Mutational analysis of a nanobody designed against a DUF4440 protein

The target is a DUF4440 domain-containing protein from Halobacteria.

Target sequence: MSTTETNTELVRRYLNAFNERDEDTLSELLAEDVVEHGAQEELHGHEEILAYLDAHFETFPDYSGTTDAVIAEDDTVAVRYTVSGTHTGEYRDVEPTGHTAEWTGMATYRIDGDEIAEIWLEEDRLGLLEQLEVVDPPAHLRI

Starting nanobody, numbered sequentially along the chain: QVQLVESGGGLVQPGRSLRLSCAASGYIISNSVAAWYRQAPGKQRELVASIFGSGRTRYADSVKGRFTISRDNGKNTVYLQMNSLKPEDTAVYYCNVNFKSYWGQGTQVTVSS

Computed backbone of the complex, before any changes:
Amino acid sequence: MSTTETNTELVRRYLNAFNERDEDTLSELLAEDVVEHGAQEELHGHEEILAYLDAHFETFPDYSGTTDAVIAEDDTVAVRYTVSGTHTGEYRDVEPTGHTAEWTGMATYRIDGDEIAEIWLEEDRLGLLEQLEVVDPPAHLRI
Amino acid sequence: QVQLVESGGGLVQPGRSLRLSCAASGYIISNSVAAWYRQAPGKQRELVASIFGSGRTRYADSVKGRFTISRDNGKNTVYLQMNSLKPEDTAVYYCNVNFKSYWGQGTQVTVSS
């Protein structure tokens, strides 16, 4: 396999392990000093990323994600994805609503050797919050 | 307004115990992730322990078996029981809720002969 094919396969394994809450595989694929750049705070190392995983599935126990597109070049893999979940736990100071939501995101991964060294994550958080019925943006901004 | 107030820090000898408390107001601590972080002089702040809404816990490898995070929902308070303290545990300990969203002021723990 080419380097980009190998890197793509590594990221697909990571995404599957995240969906399955497979912490052993996640720890294998993530560099010891991995950094994830999320919507609010950076996550450093396995301990913070695994704590985030637990918090994520506390909020959305039925979380499910699908990969819509994958592009790879050099040491970088970019993914566009769609995810869904039912809001039965607290999310960012929002008490459980019981609503099911579907939202999209993009992530880029920097690969170093056979490990993920850095992650950048962007998600449609406004769309998520609208479907949970906890925000209502002005109508002229929702075209 | 969310307030987190840590207490229970101090100077102790190696091998002793301390119990840290984090009292929350303006936030229901039982419905989200609560955590303890620590920061030694000149070092990055690091995650020490987490407790989730379900009651599950996670610990940094350096403190496993020695530290226990717990929660009292009736008092809206999170605790860190620190046993078998070592000089390398010397740091300012910070309470955190909602996954890095809200922080306390910190409490100093010093482990020295």
């Amino acid at each position: 396999m080419s380097t980009t094919e190998t890197n793509t396969e590594l990221v697909r394994r990571y995404l599957n392990a995240f969906n399955e809450r497979d912490e052993d595989t996640l720890s294998e694929l993530l560099a010891e000093d991995v950094v994830e750049h999320g919507a609010q705070e950076e996550l450093h190392g396995h301990e913070e990323i695994l704590a985030y995983l637990d918090a994520h599935f506390e909020t959305f126990p039925d979380y499910s994600g699908t990969t819509d597109a994958v592009i790879a070049e050099d040491d970088t893999v970019a993914v566009r994805y769609t995810v869904s979940g039912t809001h039965t736990g607290e999310y960012r100071d929002v008490e459980p609503t019981g609503h099911t939501a579907e939202w999209t995101g993009m992530a880029t991964y920097r690969i170093d050797g056979d490990e993920i060294a850095e992650i950048w994550l962007e998600e449609d958080r406004l769309g998520l919050l609208e479907q949970l019925e906890v925000v209502d943006p002005p109508a002229h901004l929702r075209i | 307004q969310v307030q987190l107030v840590e207490s229970g820090g101090g100077l102790v000898q190696p091998g002793r115990s301390l119990r840290l408390s984090c009292a929350a107001s303006g936030y229901i601590i039982s419905n989200s992730v609560a955590a303890w972080y620590r920061q030694a002089p000149g070092k990055q702040r690091e995650l020490v322990a987490s407790i989730f809404g379900s009651g599950r816990t996670r610990y940094a490898d350096s403190v496993k078996g020695r530290f226990t995070i717990s929660r009292d929902n009736g008092k809206n308070t999170v605790y860190l029981q620190m046993n078998s303290l070592k000089p390398e545990d010397t740091a300012v300990y910070y309470c955190n809720v909602n996954f890095k969203s809200y922080w306390g002021q910190g409490t100093q723990v010093t482990v020295s002969s």

All structures and mutational effects described here are computed, not measured in experiments.

1. The first variant introduces S32R/S54H into the starting design, which serves as the baseline. S32 in CDR1 only grazes target E90, while S54 in CDR2 hydrogen-bonds to target E58 through both backbone and side chain. Predicted binding is greatly reduced, and no reliable complex is obtained. Larger side chains may fit poorly at either site, but the two effects cannot be separated.

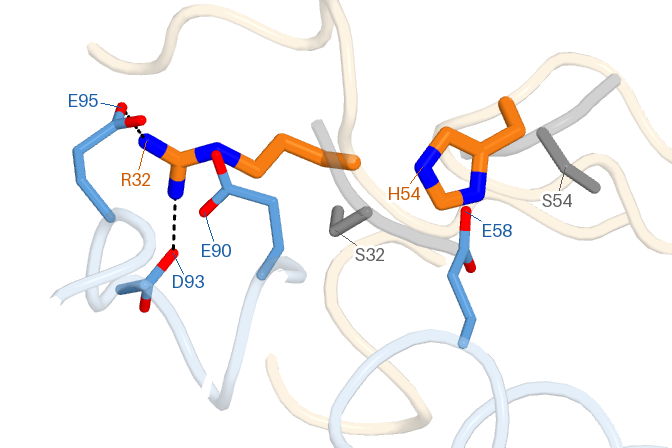
S32R/S54H near target E58, E90, D93 and E95, with old side chains in gray, new ones in orange and target residues in blue. Each close-up shows one of several predicted models, with close polar atoms joined by dashes; some don't hold up in repeat predictions, and the text doesn't count them.

2. I28P/K100R alters CDR1 and CDR3. I28 lies at the edge of target E90 and E95, whereas K100 packs against target E41, hydrogen-bonds to the E42 backbone and forms a salt bridge with E48. Predicted binding is essentially unchanged, and the baseline stays. P28 makes no stable contact, while R100 keeps the E42 and E48 interactions and rests against target H44. Binder L47 and F99 gain packing, but N98 loses its hydrogen bond to target D93. Arginine appears able to fill the lysine's role, although opposing effects could cancel.

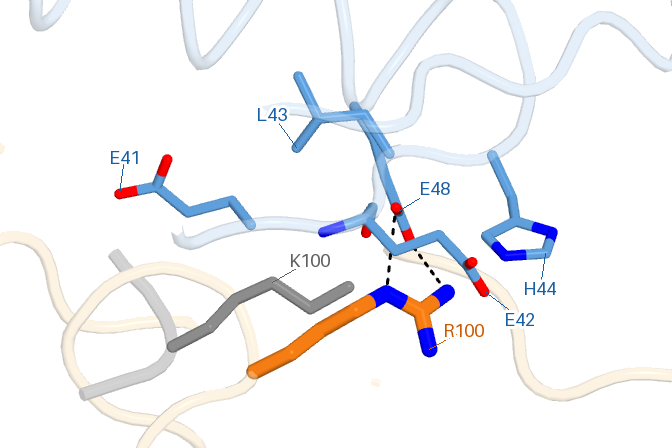
K100R beside target E41, E42, L43, H44 and E48.

3. R58L replaces a CDR2 arginine that forms salt bridges with target E23 and D54 and lies against L50 and A51. The result is a large reduction in predicted binding. The nanobody cannot be placed with confidence, so its new contacts are unknown. Leucine is hydrophobic but cannot pair with carboxylates, suggesting that this site depends on the arginine's charge and reach.

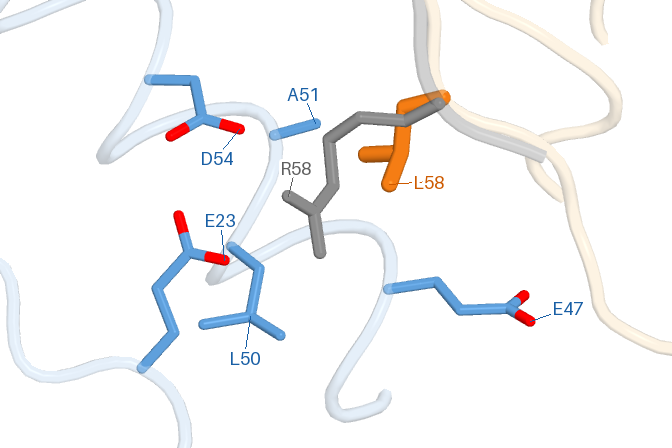
R58L with target E23, E47, L50, A51 and D54.

4. S54Y puts an aromatic ring in place of the CDR2 serine that hydrogen-bonds to target E58. Predicted binding is sharply reduced, with no well-defined binding mode. Tyrosine also carries a hydroxyl, but holds it much farther from the backbone and probably cannot reproduce the serine's close approach to the target helix.

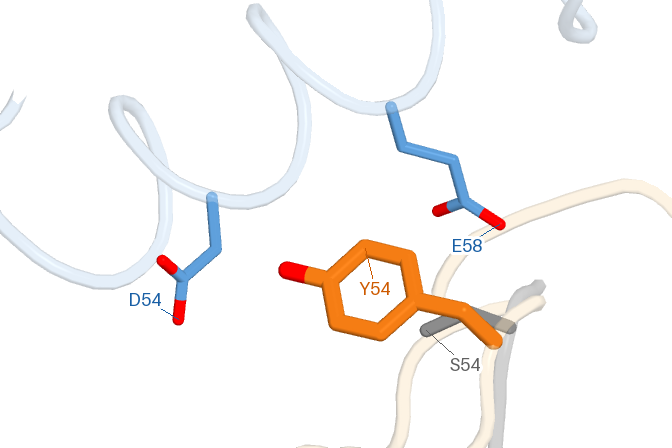
S54Y next to target D54 and E58.

5. G53S/F99V changes a CDR2 glycine in marginal contact with target E58 and a CDR3 phenylalanine seated against target L43, A51 and Y52. The pair strongly reduces predicted binding and yields no dependable model of the complex. Valine may be too short to cover the hydrophobic patch, or CDR2 may need glycine's backbone freedom. Either mutation could be responsible.

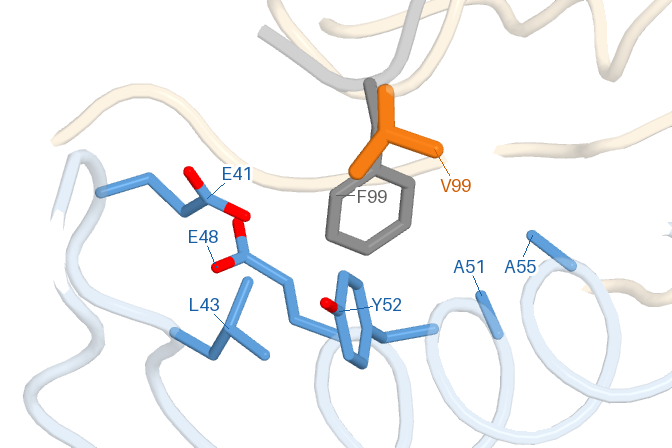
F99V among target E41, L43, E48, A51, Y52 and A55.

6. Y27P exchanges a CDR1 tyrosine that hydrogen-bonds to target E90 and D93. Predicted binding remains about the same, and the mutation is not kept. Proline makes no persistent contact with the target. The tyrosine's hydrogen bonds therefore seem to contribute little, perhaps because water serves these carboxylates about as well.

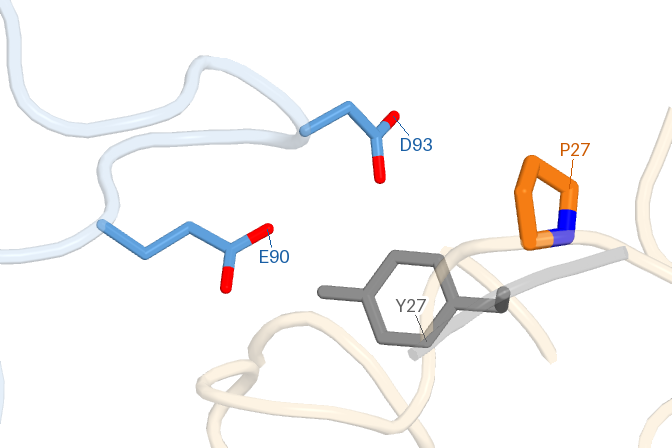
Y27P with target E90 and D93.

7. S101L changes a CDR3 serine that has no consistent contact with the target. Predicted binding is improved, and this variant becomes the baseline. L101 only brushes target D93, and framework L47 gains packing against target E47, as it did without net benefit in variant 2. These contacts do not readily explain the gain, though leucine might add nonpolar surface or influence the loop's shape.

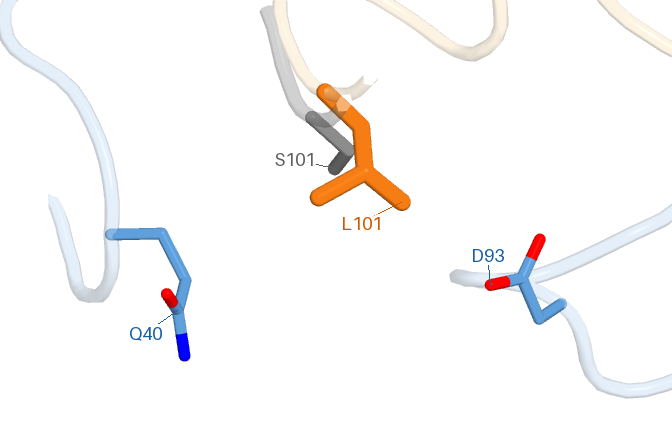
S101L near target Q40 and D93.

8. F99H/K100R alters adjacent CDR3 residues on the S101L baseline. F99 covers target L43, A51 and Y52, and K100 engages target E41, E42 and E48. Predicted binding is greatly reduced. H99 leaves the original patch to lie against target A55, Y91 and R92, with hydrogen bonds to E90 and R92. R100 forms salt bridges with target E41 and E48 and keeps the E42 bond. Because K100R is tolerated in variant 2, loss of the phenylalanine's hydrophobic packing is the likelier cause, although F99H is not tested alone.

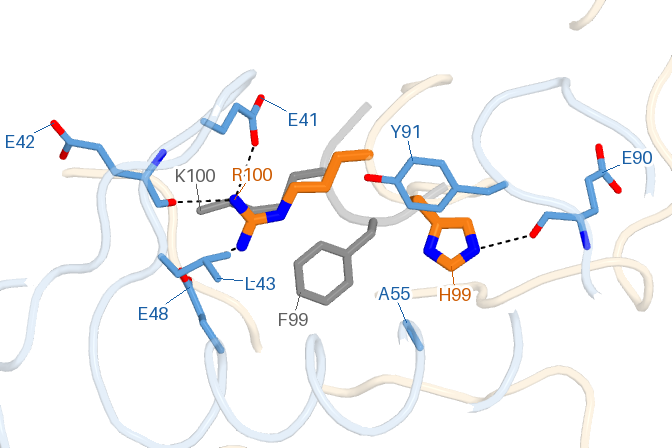
F99H/K100R with target E41, E42, L43, E48, A55, E90 and Y91.

9. S54R places a positive charge where the CDR2 serine hydrogen-bonds to target E58. This mutation reduces predicted binding. R54 nevertheless keeps the backbone hydrogen bond and adds packing and a salt bridge with E58, while binder S32 gains a hydrogen bond to target E90. The contacts do not account for the loss. Accommodating a long, flexible side chain may cost more than the ion pair returns.

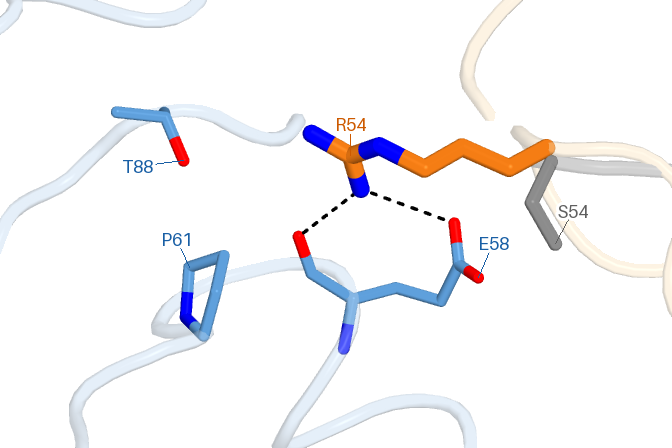
S54R alongside target E58, P61 and T88.

10. S50G/K100Y replaces a CDR2 serine that lightly touches target A51, together with the CDR3 lysine that contacts target E41, E42 and E48. A large reduction in predicted binding follows, and the orientation of the nanobody becomes uncertain. Removing a positive charge from this acidic cluster is a plausible cause, but glycine could also loosen the base of CDR2.

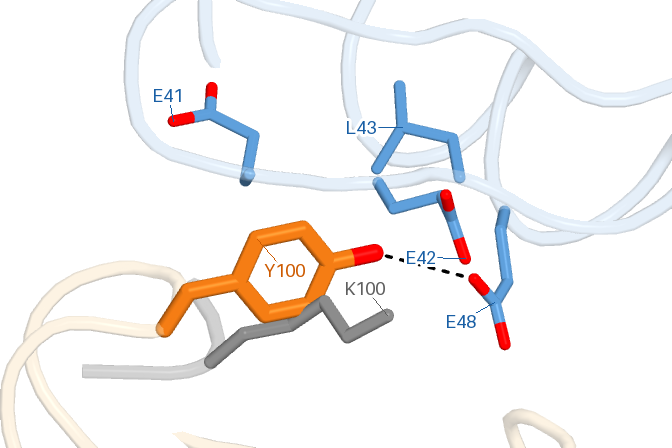
K100Y beside target E41, E42, L43 and E48.

11. V33T/R56K combines mutations in CDR1 and CDR2. V33 has no lasting target contact, while R56 forms a salt bridge with target D54 but also sits near the positively charged target R21. Predicted binding is improved, and both mutations join S101L in the baseline. K56 keeps the salt bridge, packs against D54 and no longer lies close to R21. T33 skims target A55 and E90, binder S32 hydrogen-bonds to E90, and binder F99 extends its packing to A55. Relief of charge repulsion may help, as may a subtle adjustment of CDR1, but neither mutation can be credited alone.

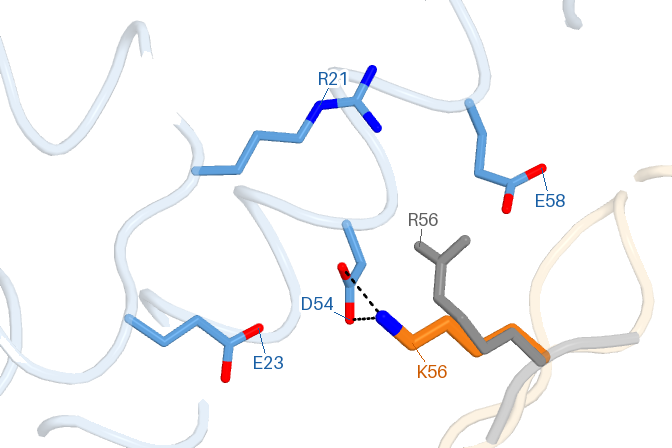
R56K among target R21, E23, D54 and E58.

12. N98G removes the side chain of a CDR3 asparagine that lies against target R92 and hydrogen-bonds to its backbone and to D93. Relative to the new baseline, predicted binding is severely reduced, and no trustworthy bound structure emerges. The amide probably ties CDR3 to this target loop, and glycine may also make the neighboring binder residues F99 and K100 harder to hold in place.

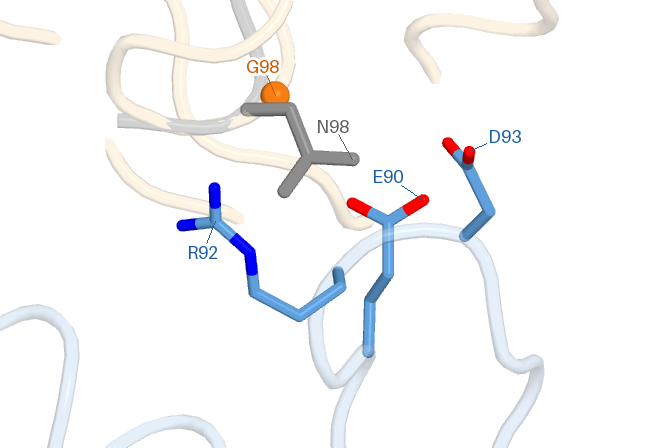
N98G, superimposed on the baseline's pose, with target E90, R92 and D93.

13. S54R is now made on the V33T/R56K/S101L baseline, where the serine still hydrogen-bonds to target E58 through backbone and side chain. Predicted binding is again reduced. Here the arginine scarcely contacts E58, and binder R58 loses its packing against target D54. Together with the other substitutions at this position, this suggests that a compact hydrogen-bonding residue fits better than a large one, even one of complementary charge.

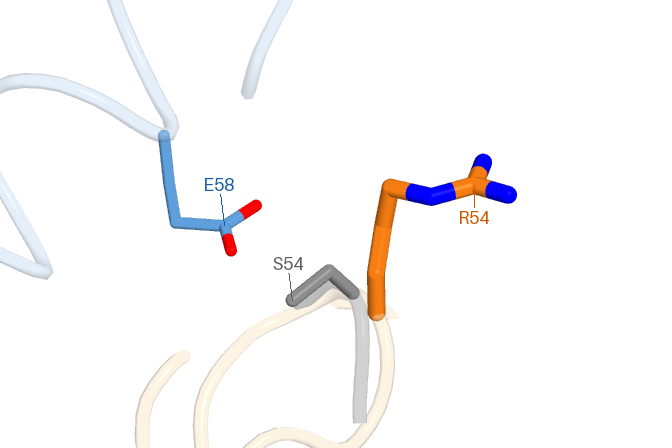
S54R with target E58.

14. T33Q lengthens the CDR1 residue that makes glancing contact with target A55 and E90. The variant shows reduced predicted binding. Despite its greater reach, glutamine finds no stable partner on the target. The lost contacts seem too slight to explain the result, and a short, β-branched residue such as threonine or valine may better support the local backbone.

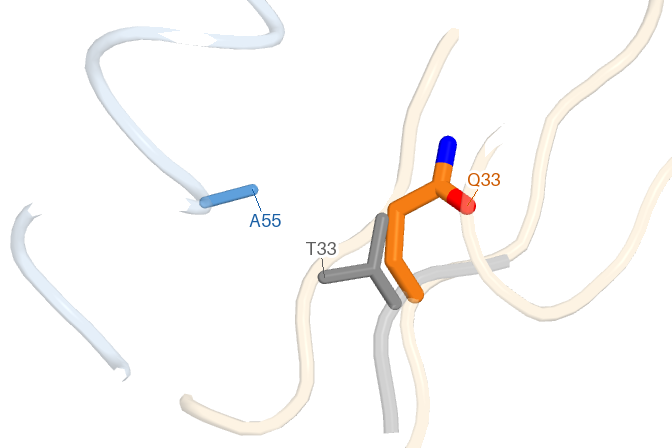
T33Q near target A55.

15. F52W/L101H alters two packing residues. F52 in CDR2 lies along target A51, D54, A55 and E58, and L101 in CDR3 rests on target R92 in this baseline. Predicted binding is strongly reduced, and the complex cannot be modelled reliably. Tryptophan may be too large for the space against the helix, or histidine may be a poor partner for R92. Their contributions remain unresolved.

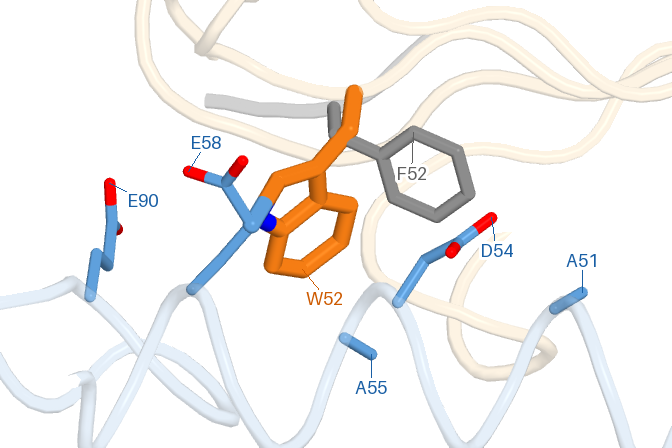
F52W with target A51, D54, A55, E58 and E90.

16. Y59N replaces a CDR2 tyrosine that only just reaches target E47. Predicted binding is effectively unchanged, so the baseline is retained. Asparagine touches E47 just as lightly. Binder A60 gains packing against that glutamate, while binder R58 loses packing against target D54. The position appears peripheral, with little need for an aromatic ring.

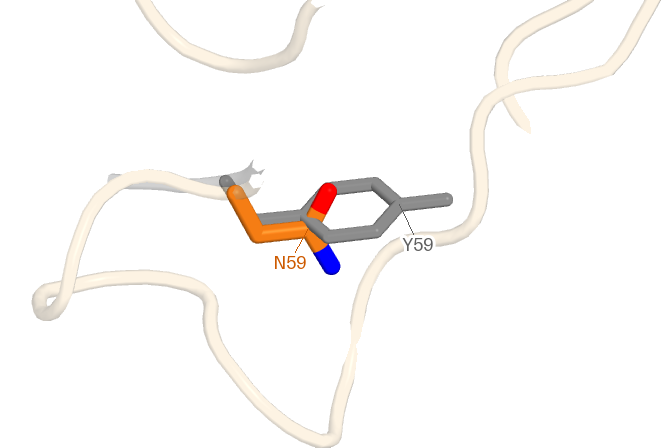
Y59N, with no target residue near enough to be shown.

The best design overall is variant 11, which carries V33T/R56K/S101L. Its predicted binding is greatly improved over the starting nanobody, and its interface is modelled with confidence.

Final sequence: QVQLVESGGGLVQPGRSLRLSCAASGYIISNSTAAWYRQAPGKQRELVASIFGSGKTRYADSVKGRFTISRDNGKNTVYLQMNSLKPEDTAVYYCNVNFKLYWGQGTQVTVSS

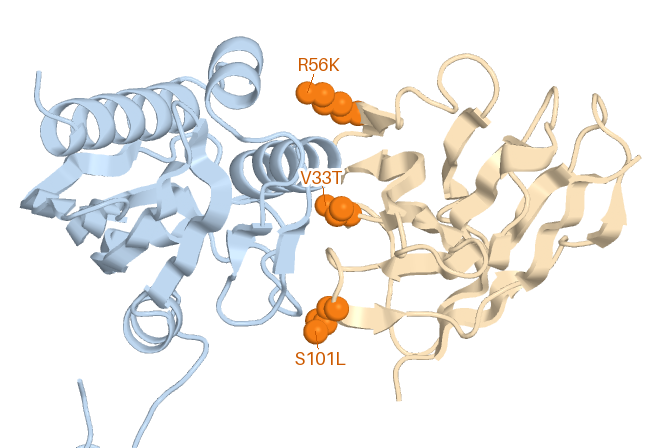
The whole final complex, with the target in pale blue, the nanobody in pale orange and the V33T/R56K/S101L side chains as orange spheres.

Against this largely acidic surface, the predictions favor positive charge at specific binder positions. R58 pairs with target E23 and D54, K56 with target D54, and K100 with target E48, where arginine also appears acceptable. They also favor keeping phenylalanine at binder positions 52 and 99, the first along the target helix from A51 to E58 and the second over target L43, A51, Y52 and A55. Short polar side chains complete the core, with binder S54 bonding to target E58 and binder N98 to target R92 and D93. Around that core, leucine is preferred to serine at binder position 101, and threonine to glutamine at 33, while Y27 and Y59 appear replaceable.

The predictions disfavor bulky residues at binder position 54, a hydrophobic replacement such as leucine for R58, and removal of the N98 side chain. Replacing F52 or F99, or neutralizing K100, also looks unfavorable, although that evidence comes from paired mutations. Added positive charge is not enough by itself: the favored designs preserve the close aromatic packing and short polar side chains, and place basic residues within reach of carboxylates and clear of target R21.